Q: Which surface of the target does the binder cover?

A: The target is a GTP-binding protein from a Clostridiales bacterium. The binder, a nanobody, covers a largely hydrophobic patch of loops and adjoining helix, with arginines along one edge.

Q: Here is the target: MRILLLGGFLGSGKTSILLQLAKHIISKEGKSGSTTVMIIENEIGDVSVDDKLLISQGLAVRDLFSGCACCTSGGDLLMDIQKIKDEINPKWIIIEATGVAYPRQIKESIEMYFHIPVKILCVADAKRWKRLRRAMSQLIEAQLELADCILLNKVDLVSEEEADAVLADIRTFNENAVLHKTTGILPVDEAVWEAIV

And the starting nanobody: QVQLVESGGGSVQAGGSLRLSCAASGYTDGIIFMAWFRQAPGKGDERVAVIISIDAEANYADSVKGRFTISQDNAKNTVYLQMNSLKPEDTALYYCASQSFDPGKGTLTNWGQGTQVTVSS

In silico complex, binder last:
């Protein structure tokens, strides 16, 4: 069983990215009559998955809304993961991290408790980047600093120079992430998914 | 540290309009977004609308698109939900939520207690 944290600011396009990733995983690892991908979505976040075709092909979705800030303790998330593992045993769990303060704490808690490596995929918003860096710099750094892969989305809505400046700014606090440009219009290249999986 | 108080609920006939308010108090500088949720009798929660604090970008549930409008007044730390062309199916407890970021505590979610909306046919 493999685990992915999906991060990114609200409205960055995470739902479209997640559906494309789920389609890719199911096309490669899917088996009829079993759940291949389990999505744990945040009730407050912007990921809302209701794709009946994917559900019939091996997608399942659960809401993570458990009261107190699970991002600090992680207890309710760990219990939910354990229950999913015991009852369903999917090949993949993808966790929306929008309502989560520190992806580092969640990653470390899951890895310590389950001994399962956790990858962090973040979706950054090229259109909104300048405003976010000005207004919410500490939040943006906290979401992106440990990402293994960052998709700079909405590059069709900015100039190439602006998109490149965003990538350079990301490098000031994350030297290691694989960076890809994506649009809000076109499908993400399959090679991007192969590099993440 | 953020408290949310809803107002503007009530009873209205189908086709009518209501305007809900959600007033935020306390430490509001860290608010990332505010949202309206509703819970109809016998149904789960639905996120009706969300507004992003920094640029007022709004998103809506499909069930309310074109009928409901979320807006903000930053001077009053208040978010509004203008509900037009109301249907009996819009009958629910409406409550607001905020998510904020505190560098020491991370993201924090705050909920209002809600205001009842009843739409009679």
């Amino acid at each position: 069983m493999r685990i992915l944290l999906l991060g990114g600011f609200l409205g960055s396009g995470k739902t479209s990215i997640l559906l494309q990733l789920a389609k890719h995983i199911i096309s490669k690892e899917g088996k009829s009559g079993s759940t291949t991908v389990m999505i744990i979505e945040n009730e407050i976040g912007d990921v809302s998955v209701d794709d009946k075709l994917l559900i019939s092909q091996g997608l399942a979705v659960r809401d993570l809304f458990s009261g107190c800030a699970c991002c600090t303790s992680g207890g309710d998330l760990l219990m939910d993961i354990q229950k999913i593992k015991d009852e369903i045993n999917p090949k993949w769990i993808i966790i929306e991290a929008t309502g989560v303060a520190y992806p580092r704490q969640i990653k470390e808690s899951i890895e310590m408790y389950f001994h399962i490596p956790v990858k962090i995929l973040c979706v950054a918003d090229a259109k909104r980047w300048k405003r976010l860096r000005r207004a919410m710099s500490q939040l943006i750094e906290a979401q992106l600093e440990l990402a293994d892969c960052i998709l700079l989305n909405k590059v069709d809505l900015v100039s190439e120079e602006e998109a490149d400046a965003v990538l350079a700014d990301i490098r000031t606090f994350n030297e290691n992430a694989v960076l890809h440009k994506t649009t809000g219009i076109l499908p993400v290249d399959e090679a991007v998914w192969e590099a993440i999986v | 540290q953020v408290q949310l108080v809803e107002s503007g609920g009530g009873s209205v006939q189908a086709g009518g309009s209501l305007r809900l308010s959600c007033a935020a108090s306390g430490y509001t500088d860290g608010i990332i977004f505010m949202a309206w949720f509703r819970q109809a009798p016998g149904k789960g929660d639905e996120r009706v609308a969300v507004i992003i604090s920094i640029d007022a970008e709004a998103n809506y549930a499909d069930s309310v698109k074109g009928r409901f409008t979320i807006s903000q007044d930053n001077a009053k730390n208040t978010v509004y939900l203008q509900m037009n062309s109301l249907k009996p199916e819009d009958t629910a407890l409406y409550y607001c939520a905020s998510q904020s970021f505190d560098p020491g505590k991370g993201t924090l979610t705050n909920w209002g207690q809600g205001t009842q909306v009843t739409v009679s046919s």

How do they meet?

A: Every structure and binding outcome here is a computer prediction, not a measurement. Numbering runs sequentially along each chain, without an antibody scheme. CDR1 and CDR2 cover target Phe9 and Leu10, CDR2 also reaches target Arg128, CDR3 follows target Gly99 to Tyr102, and the framework holds target Ile44.

Q: Take I52E, A97M, Q99Y and K105Y. Binder Ile52 rests on target Phe9 and Leu10, Ala97 grazes Ile44, Gln99 meets Gly99, and Lys105 has no lasting contact. Keep this variant or drop it?

A: Drop it; predicted binding suffers. No reliable pose emerges. Putting a charge against two hydrophobic target residues may contribute.

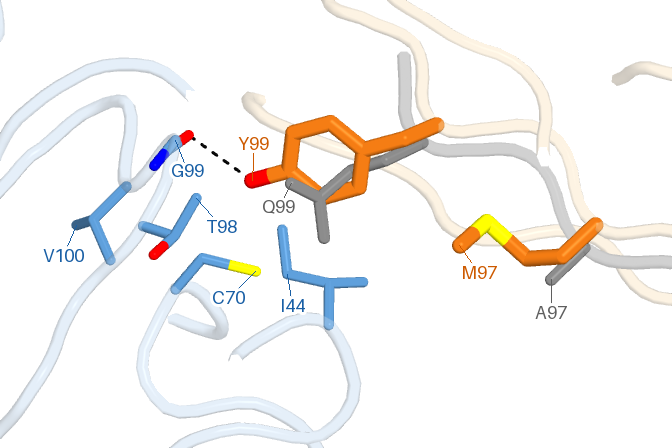
Q99Y and A97M near target Ile44 and Gly99, with old side chains gray, new ones orange and target residues blue. The close-ups each come from a single predicted structure, whose polar contacts are dashed; the text follows the consensus of the predictions, so the two can differ.

Q: Next are F33V, D55Q, G104V and K105F. Binder Phe33 contacts target Leu10 and Ile44, Asp55 pairs with Arg128 and touches Arg131, and the others lack steady partners. Is this a poorer binder than the starting baseline?

A: Yes, it is predicted to be poorer. Its placement is uncertain, but a smaller hydrophobe and a lost salt bridge are plausible costs.

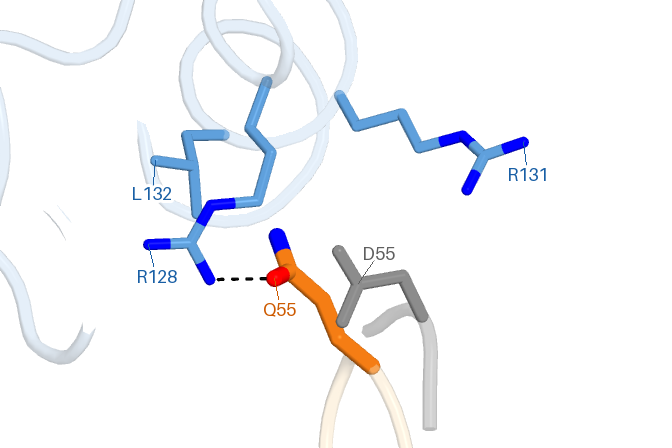
D55Q beside target Arg128, Arg131 and Leu132.

Q: Binder Val50 only brushes target Leu10. What happens with V50L?

A: Predicted binding increases, making this the baseline. Leu50 settles against target Leu10. Its extra carbon probably fills a gap, outweighing binder Thr107's lost hydrogen bond to the target Ala101 backbone.

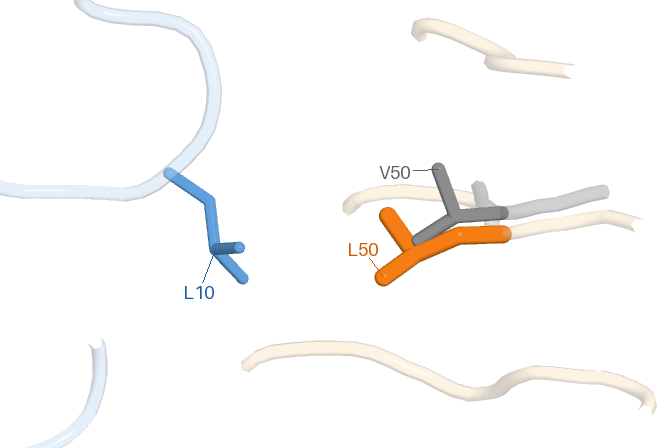
V50L beside target Leu10.

Q: Binder Phe33 and Asp55 keep their partners, Gln99 skims target Ile44, Cys70 and Gly99, and Pro103 touches Gln138 while its backbone hydrogen-bonds to Tyr102. Do F33M, D55Y, Q99R and P103H bring stronger binding?

A: No, modelled binding weakens greatly, with no dependable pose. Removing the acid facing target Arg128 may matter, though no substitution is isolated.

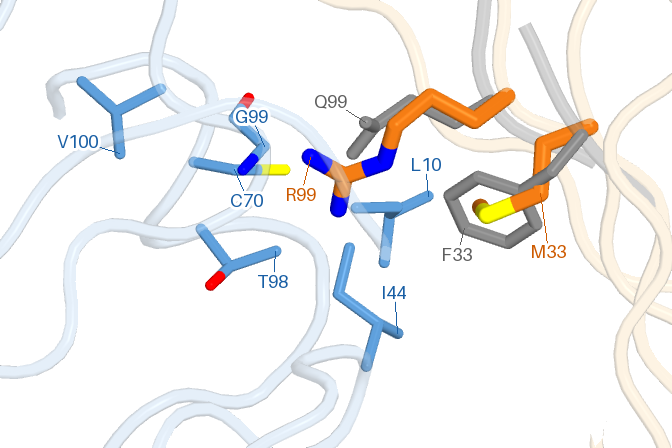
Q99R and F33M laid onto the baseline pose, near target Leu10, Ile44 and Gly99.

Q: Consider F33Y, L50V, T107V and L108I. Binder Phe33 and Leu50 share target Leu10, Thr107 hydrogen-bonds to the Cys70 and Gly99 backbones, and Leu108 has no regular partner. Does binding strengthen or weaken?

A: It is predicted to weaken. Binder Tyr33 retains the old contacts and Ile108 gains none, while Val50 loses target Leu10. Val107 trades hydrogen bonds for packing against target Gly99, Val100 and Ala101. Either loss could contribute.

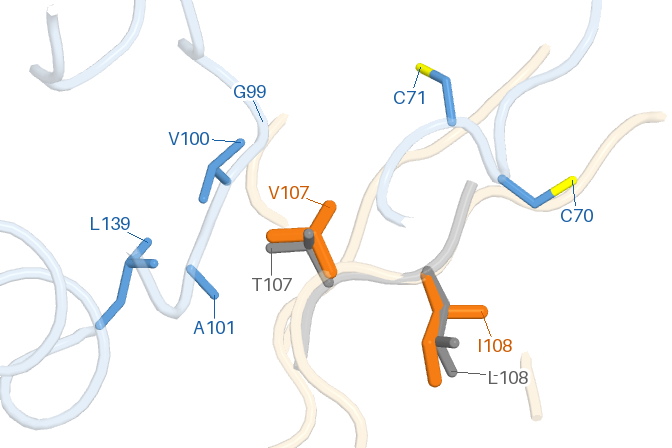
T107V and L108I near target Cys70, Gly99 and Ala101.

Q: L50Q alone replaces the leucine lying against target Leu10. Good idea or bad?

A: Bad; computed binding drops. Gln50 hydrogen-bonds to the target Gly45 backbone, but binder Arg47 loses its bonds to target Ile44 and Gly45. The amide seems to compete with Arg47 while giving up hydrophobic contact.

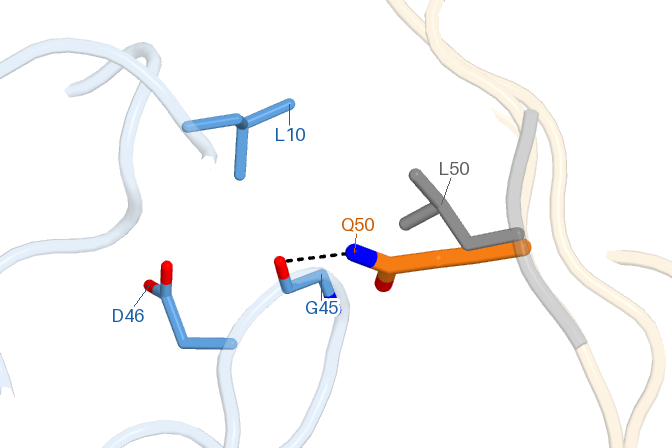
L50Q near target Leu10, Gly45 and Asp46.

Q: Binder Leu108 makes no consistent target contact. Would you keep L108F?

A: No, predicted binding suffers badly, and no clear pose remains. The contacts don't explain why.

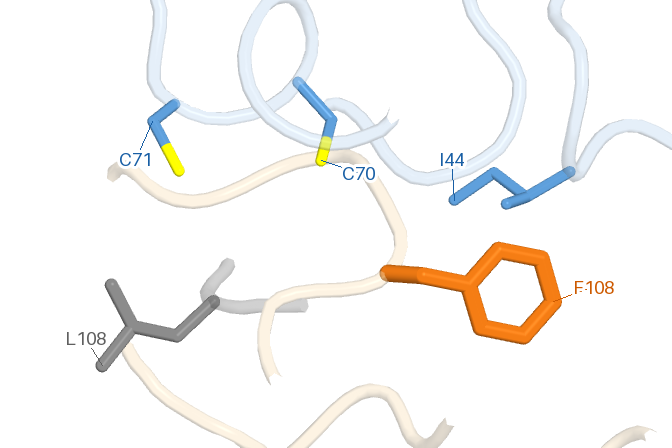
L108F laid onto the baseline pose, near target Ile44, Cys70 and Cys71.

Q: Now I32L, L50F, F101L and G106I. Binder Ile32 contacts target Phe9, Met136 and Leu139; Leu50 meets Leu10; Phe101 covers Ala101, Gln138 and Leu139; Gly106 grazes Ala101 and Tyr102. Is this variant poorer?

A: Yes, far poorer in the prediction, with uncertain placement. All the replacements are hydrophobic, so shape or loop flexibility may be the problem.

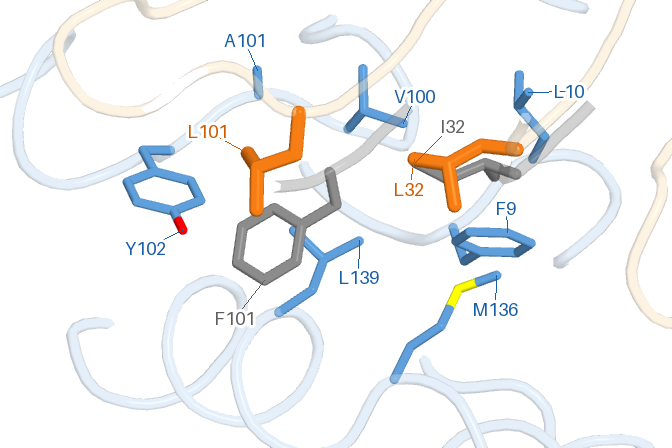
I32L and F101L near target Phe9, Met136 and Leu139.

Q: Binder Ile31 lightly touches target Met136, and Phe33 lies against Leu10 and Ile44. What happens with I31L and F33M?

A: Predicted binding increases, and both enter the baseline. Each keeps its partners, and binder Thr107 regains its bond to target Ala101. Flexible methionine may fit better, but the two effects can't be separated.

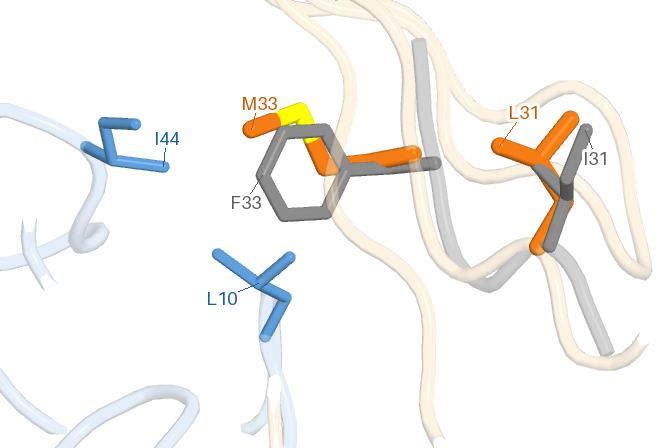
F33M and I31L with target Leu10 and Ile44.

Q: Binder Leu31 now grazes target Met136, Leu50 grazes Ile44, Ile52 covers Phe9 and Leu10, and Asp55 bridges Arg128 and Arg131. Do L31W, L50D, I52L and D55E bring stronger binding?

A: No, modelled binding weakens sharply, without a trustworthy pose. Burying an acid at binder position 50 is one possible cause.

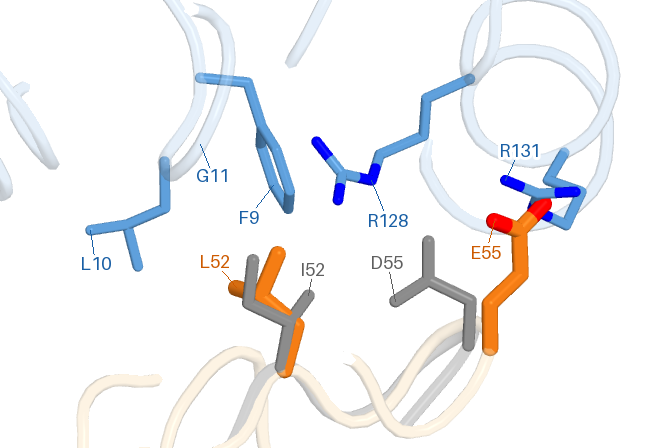
D55E and I52L laid onto the baseline pose, near target Phe9, Arg128 and Arg131.

Q: L50I and D55N alter that same light contact with target Ile44 and those salt bridges. Stronger or weaker?

A: Predicted to be much weaker, with the pose unresolved. Asparagine has aspartate's size without its charge, which suggests an electrostatic cost, though isoleucine's branching could also hurt.

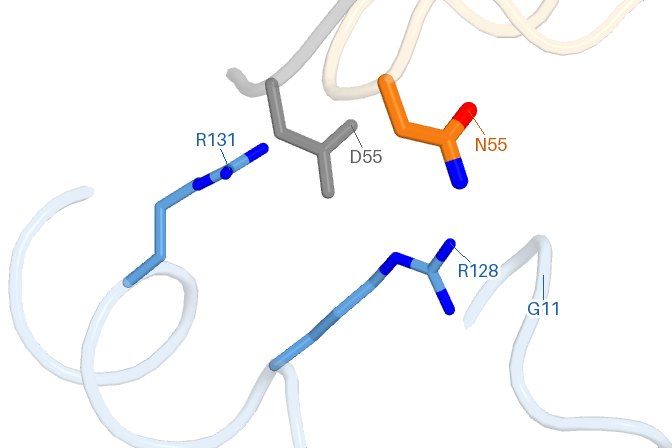
D55N near target Gly11, Arg128 and Arg131.

Q: Binder Leu31 and Leu50 skim target Met136 and Ile44, Pro103 bonds to Tyr102, and Gly106 brushes Ala101 and Tyr102. Are L31F, L50N, P103R and G106R a good idea?

A: No, computed binding drops steeply and no convincing pose appears. Replacing proline and glycine with arginines may reshape CDR3.

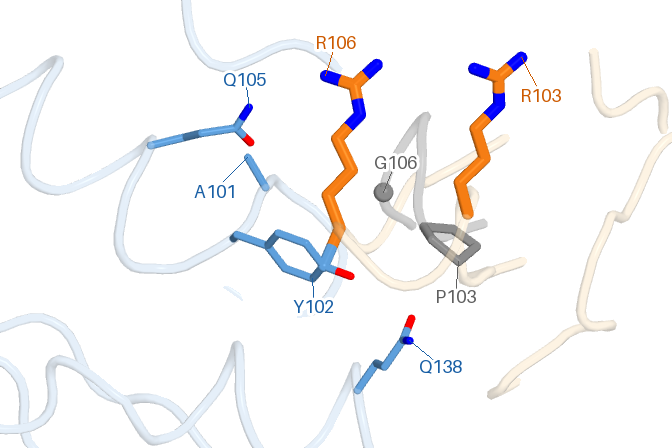
G106R and P103R near target Ala101, Tyr102 and Gln138.

Q: Binder Thr107 hydrogen-bonds to the target backbone at Gly99 and Ala101. Keep or drop T107I?

A: Drop this variant; predicted binding suffers heavily. Its placement is unclear, but isoleucine lacks threonine's hydroxyl, and apparently nothing compensates in this background.

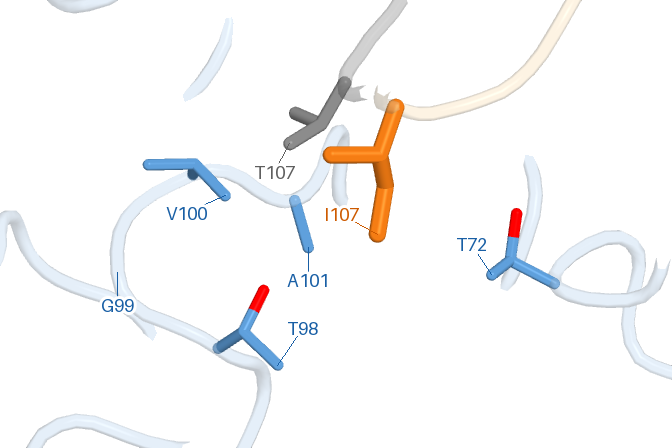
T107I near target Gly99, Val100 and Ala101.

Q: Take I32Q, D55E, F101V and T109P. Binder Ile32 meets target Phe9, Met136 and Leu139; Asp55 bridges both target arginines; Phe101 covers target Ala101, Tyr102, Gln138 and Leu139; Thr109 touches target Ile44. Is this a poorer binder?

A: Yes, it is predicted to be far poorer, with no settled pose. A polar residue at binder position 32 and a smaller one at 101 could both leave hydrophobic surface poorly covered.

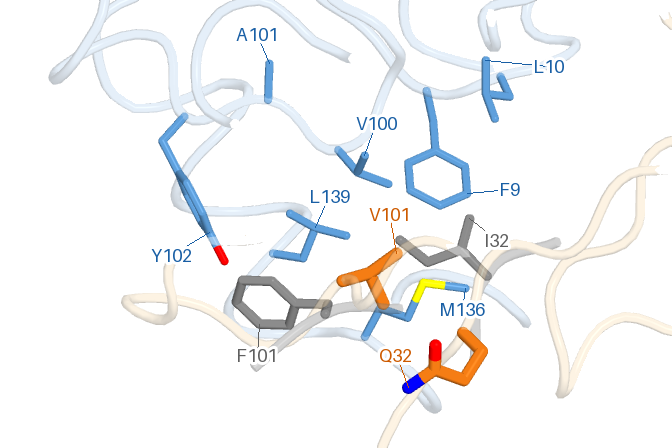
F101V and I32Q near target Phe9, Tyr102, Met136 and Leu139.

Q: Now S53M, A58T and S98N, all at positions without steady target contact, accompany T107I, which replaces the threonine bonded to target Gly99 and Ala101. What happens to binding?

A: Predicted binding increases, and all four carry forward. Ile107 nestles against target Gly99, Val100, Ala101 and Leu139. Binder Trp111 gains contact with target Glu43, and binder Asp45 no longer crowds that like charge. Meanwhile, binder Ile32 loses target Leu139 and Ile54 loses Met136. The other three new residues still lack steady contacts, so they may help indirectly, perhaps by adjusting the loops to accommodate isoleucine.

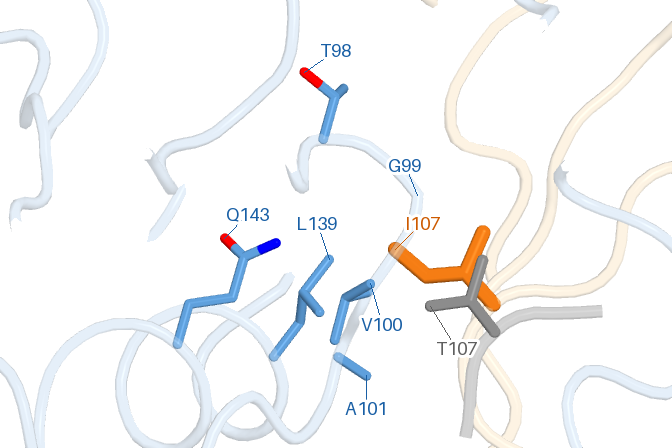
T107I near target Gly99, Val100, Ala101 and Leu139.

Q: Binder Met33 lies against target Leu10 and Ile44, Leu50 meets target Leu10, Phe101 keeps its partners, and Thr109 grazes target Ile44. Do M33R, L50V, F101L and T109I bring stronger binding?

A: No, modelled binding weakens greatly, and the placement is unreliable. A charge beside target Leu10 and Ile44 probably fits poorly, and the smaller side chains at binder positions 50 and 101 may leave gaps.

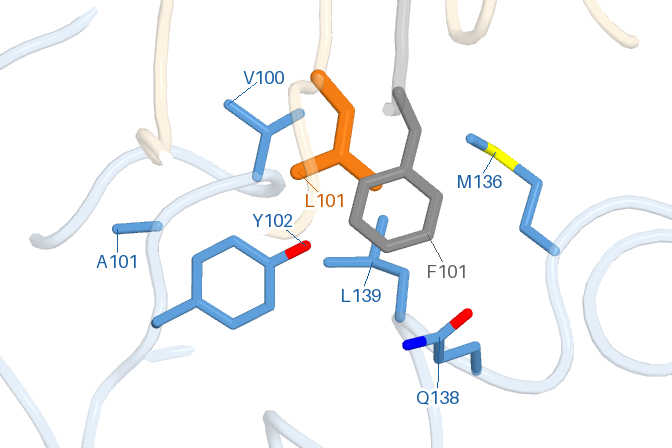
F101L near target Ala101, Tyr102, Gln138 and Leu139.

Q: Consider L31F, D102N, P103T and I107L. Binder Leu31 brushes target Met136, Asp102 skims target Tyr102, Pro103 bonds to that tyrosine and touches target Gln138, and Ile107 covers target Gly99 to Ala101 and Leu139. Stronger or weaker?

A: Predicted to be much weaker, without a clear pose. Three substitutions fall in CDR3 and may disturb its shape, but none can be singled out.

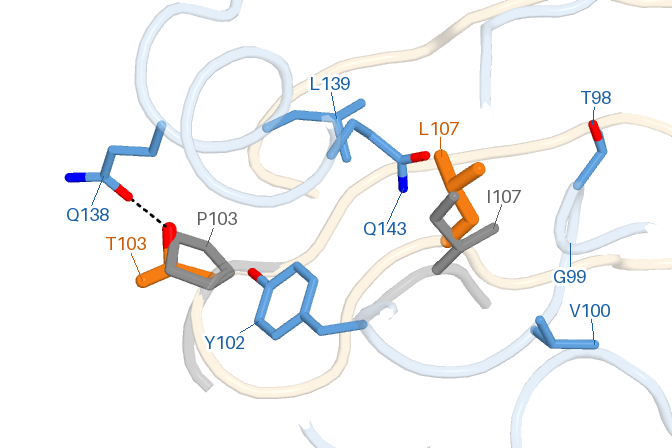
I107L and P103T near target Val100, Tyr102, Gln138 and Leu139.

Q: Which design comes out best overall?

A: The one carrying I31L, F33M, V50L, S53M, A58T, S98N and T107I. It is predicted to bind far better than the start, with moderate confidence in the modelled interface.

Its sequence: QVQLVESGGGSVQAGGSLRLSCAASGYTDGLIMMAWFRQAPGKGDERVALIIMIDAETNYADSVKGRFTISQDNAKNTVYLQMNSLKPEDTALYYCANQSFDPGKGILTNWGQGTQVTVSS

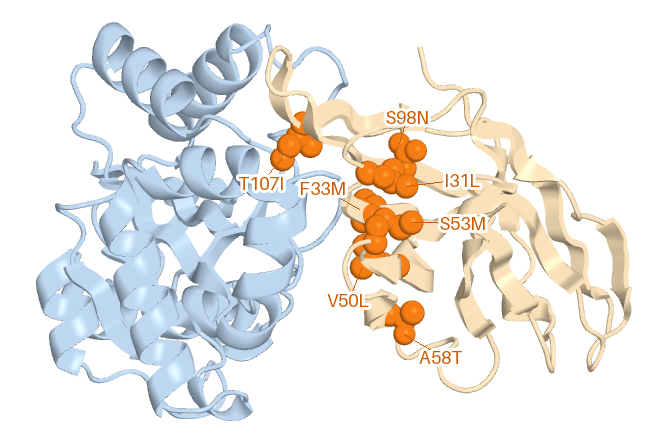
The whole final complex, with the target pale blue, the binder pale orange and side chains that differ from the start as orange spheres.

Q: So what does this target want from a binder?

A: The predictions favor hydrophobic side chains of well-matched shape over target Phe9, Leu10 and Ile44, supplied by binder Ile32, Met33, Leu50, Ile52 and Trp111. The evidence is clearest at position 50, where leucine beats both valine and glutamine. At the edges, the favored designs keep binder Asp55 and Glu57 paired with target Arg128, and binder Arg47 bonded to the target backbone at Ile44 and Gly45. In CDR3, they keep aromatic Phe101 against target Leu139 and Pro103 beside target Tyr102. Binder position 107 takes hydrogen-bonding threonine, or isoleucine when accompanied by the substitutions at 53, 58 and 98.

The predictions disfavor phenylalanine at binder position 108. They also lean against charged or polar side chains on the hydrophobic patch, replacing binder Asp55 or Pro103, and shrinking binder Phe101, though those cautions rest mostly on variants with several substitutions at once.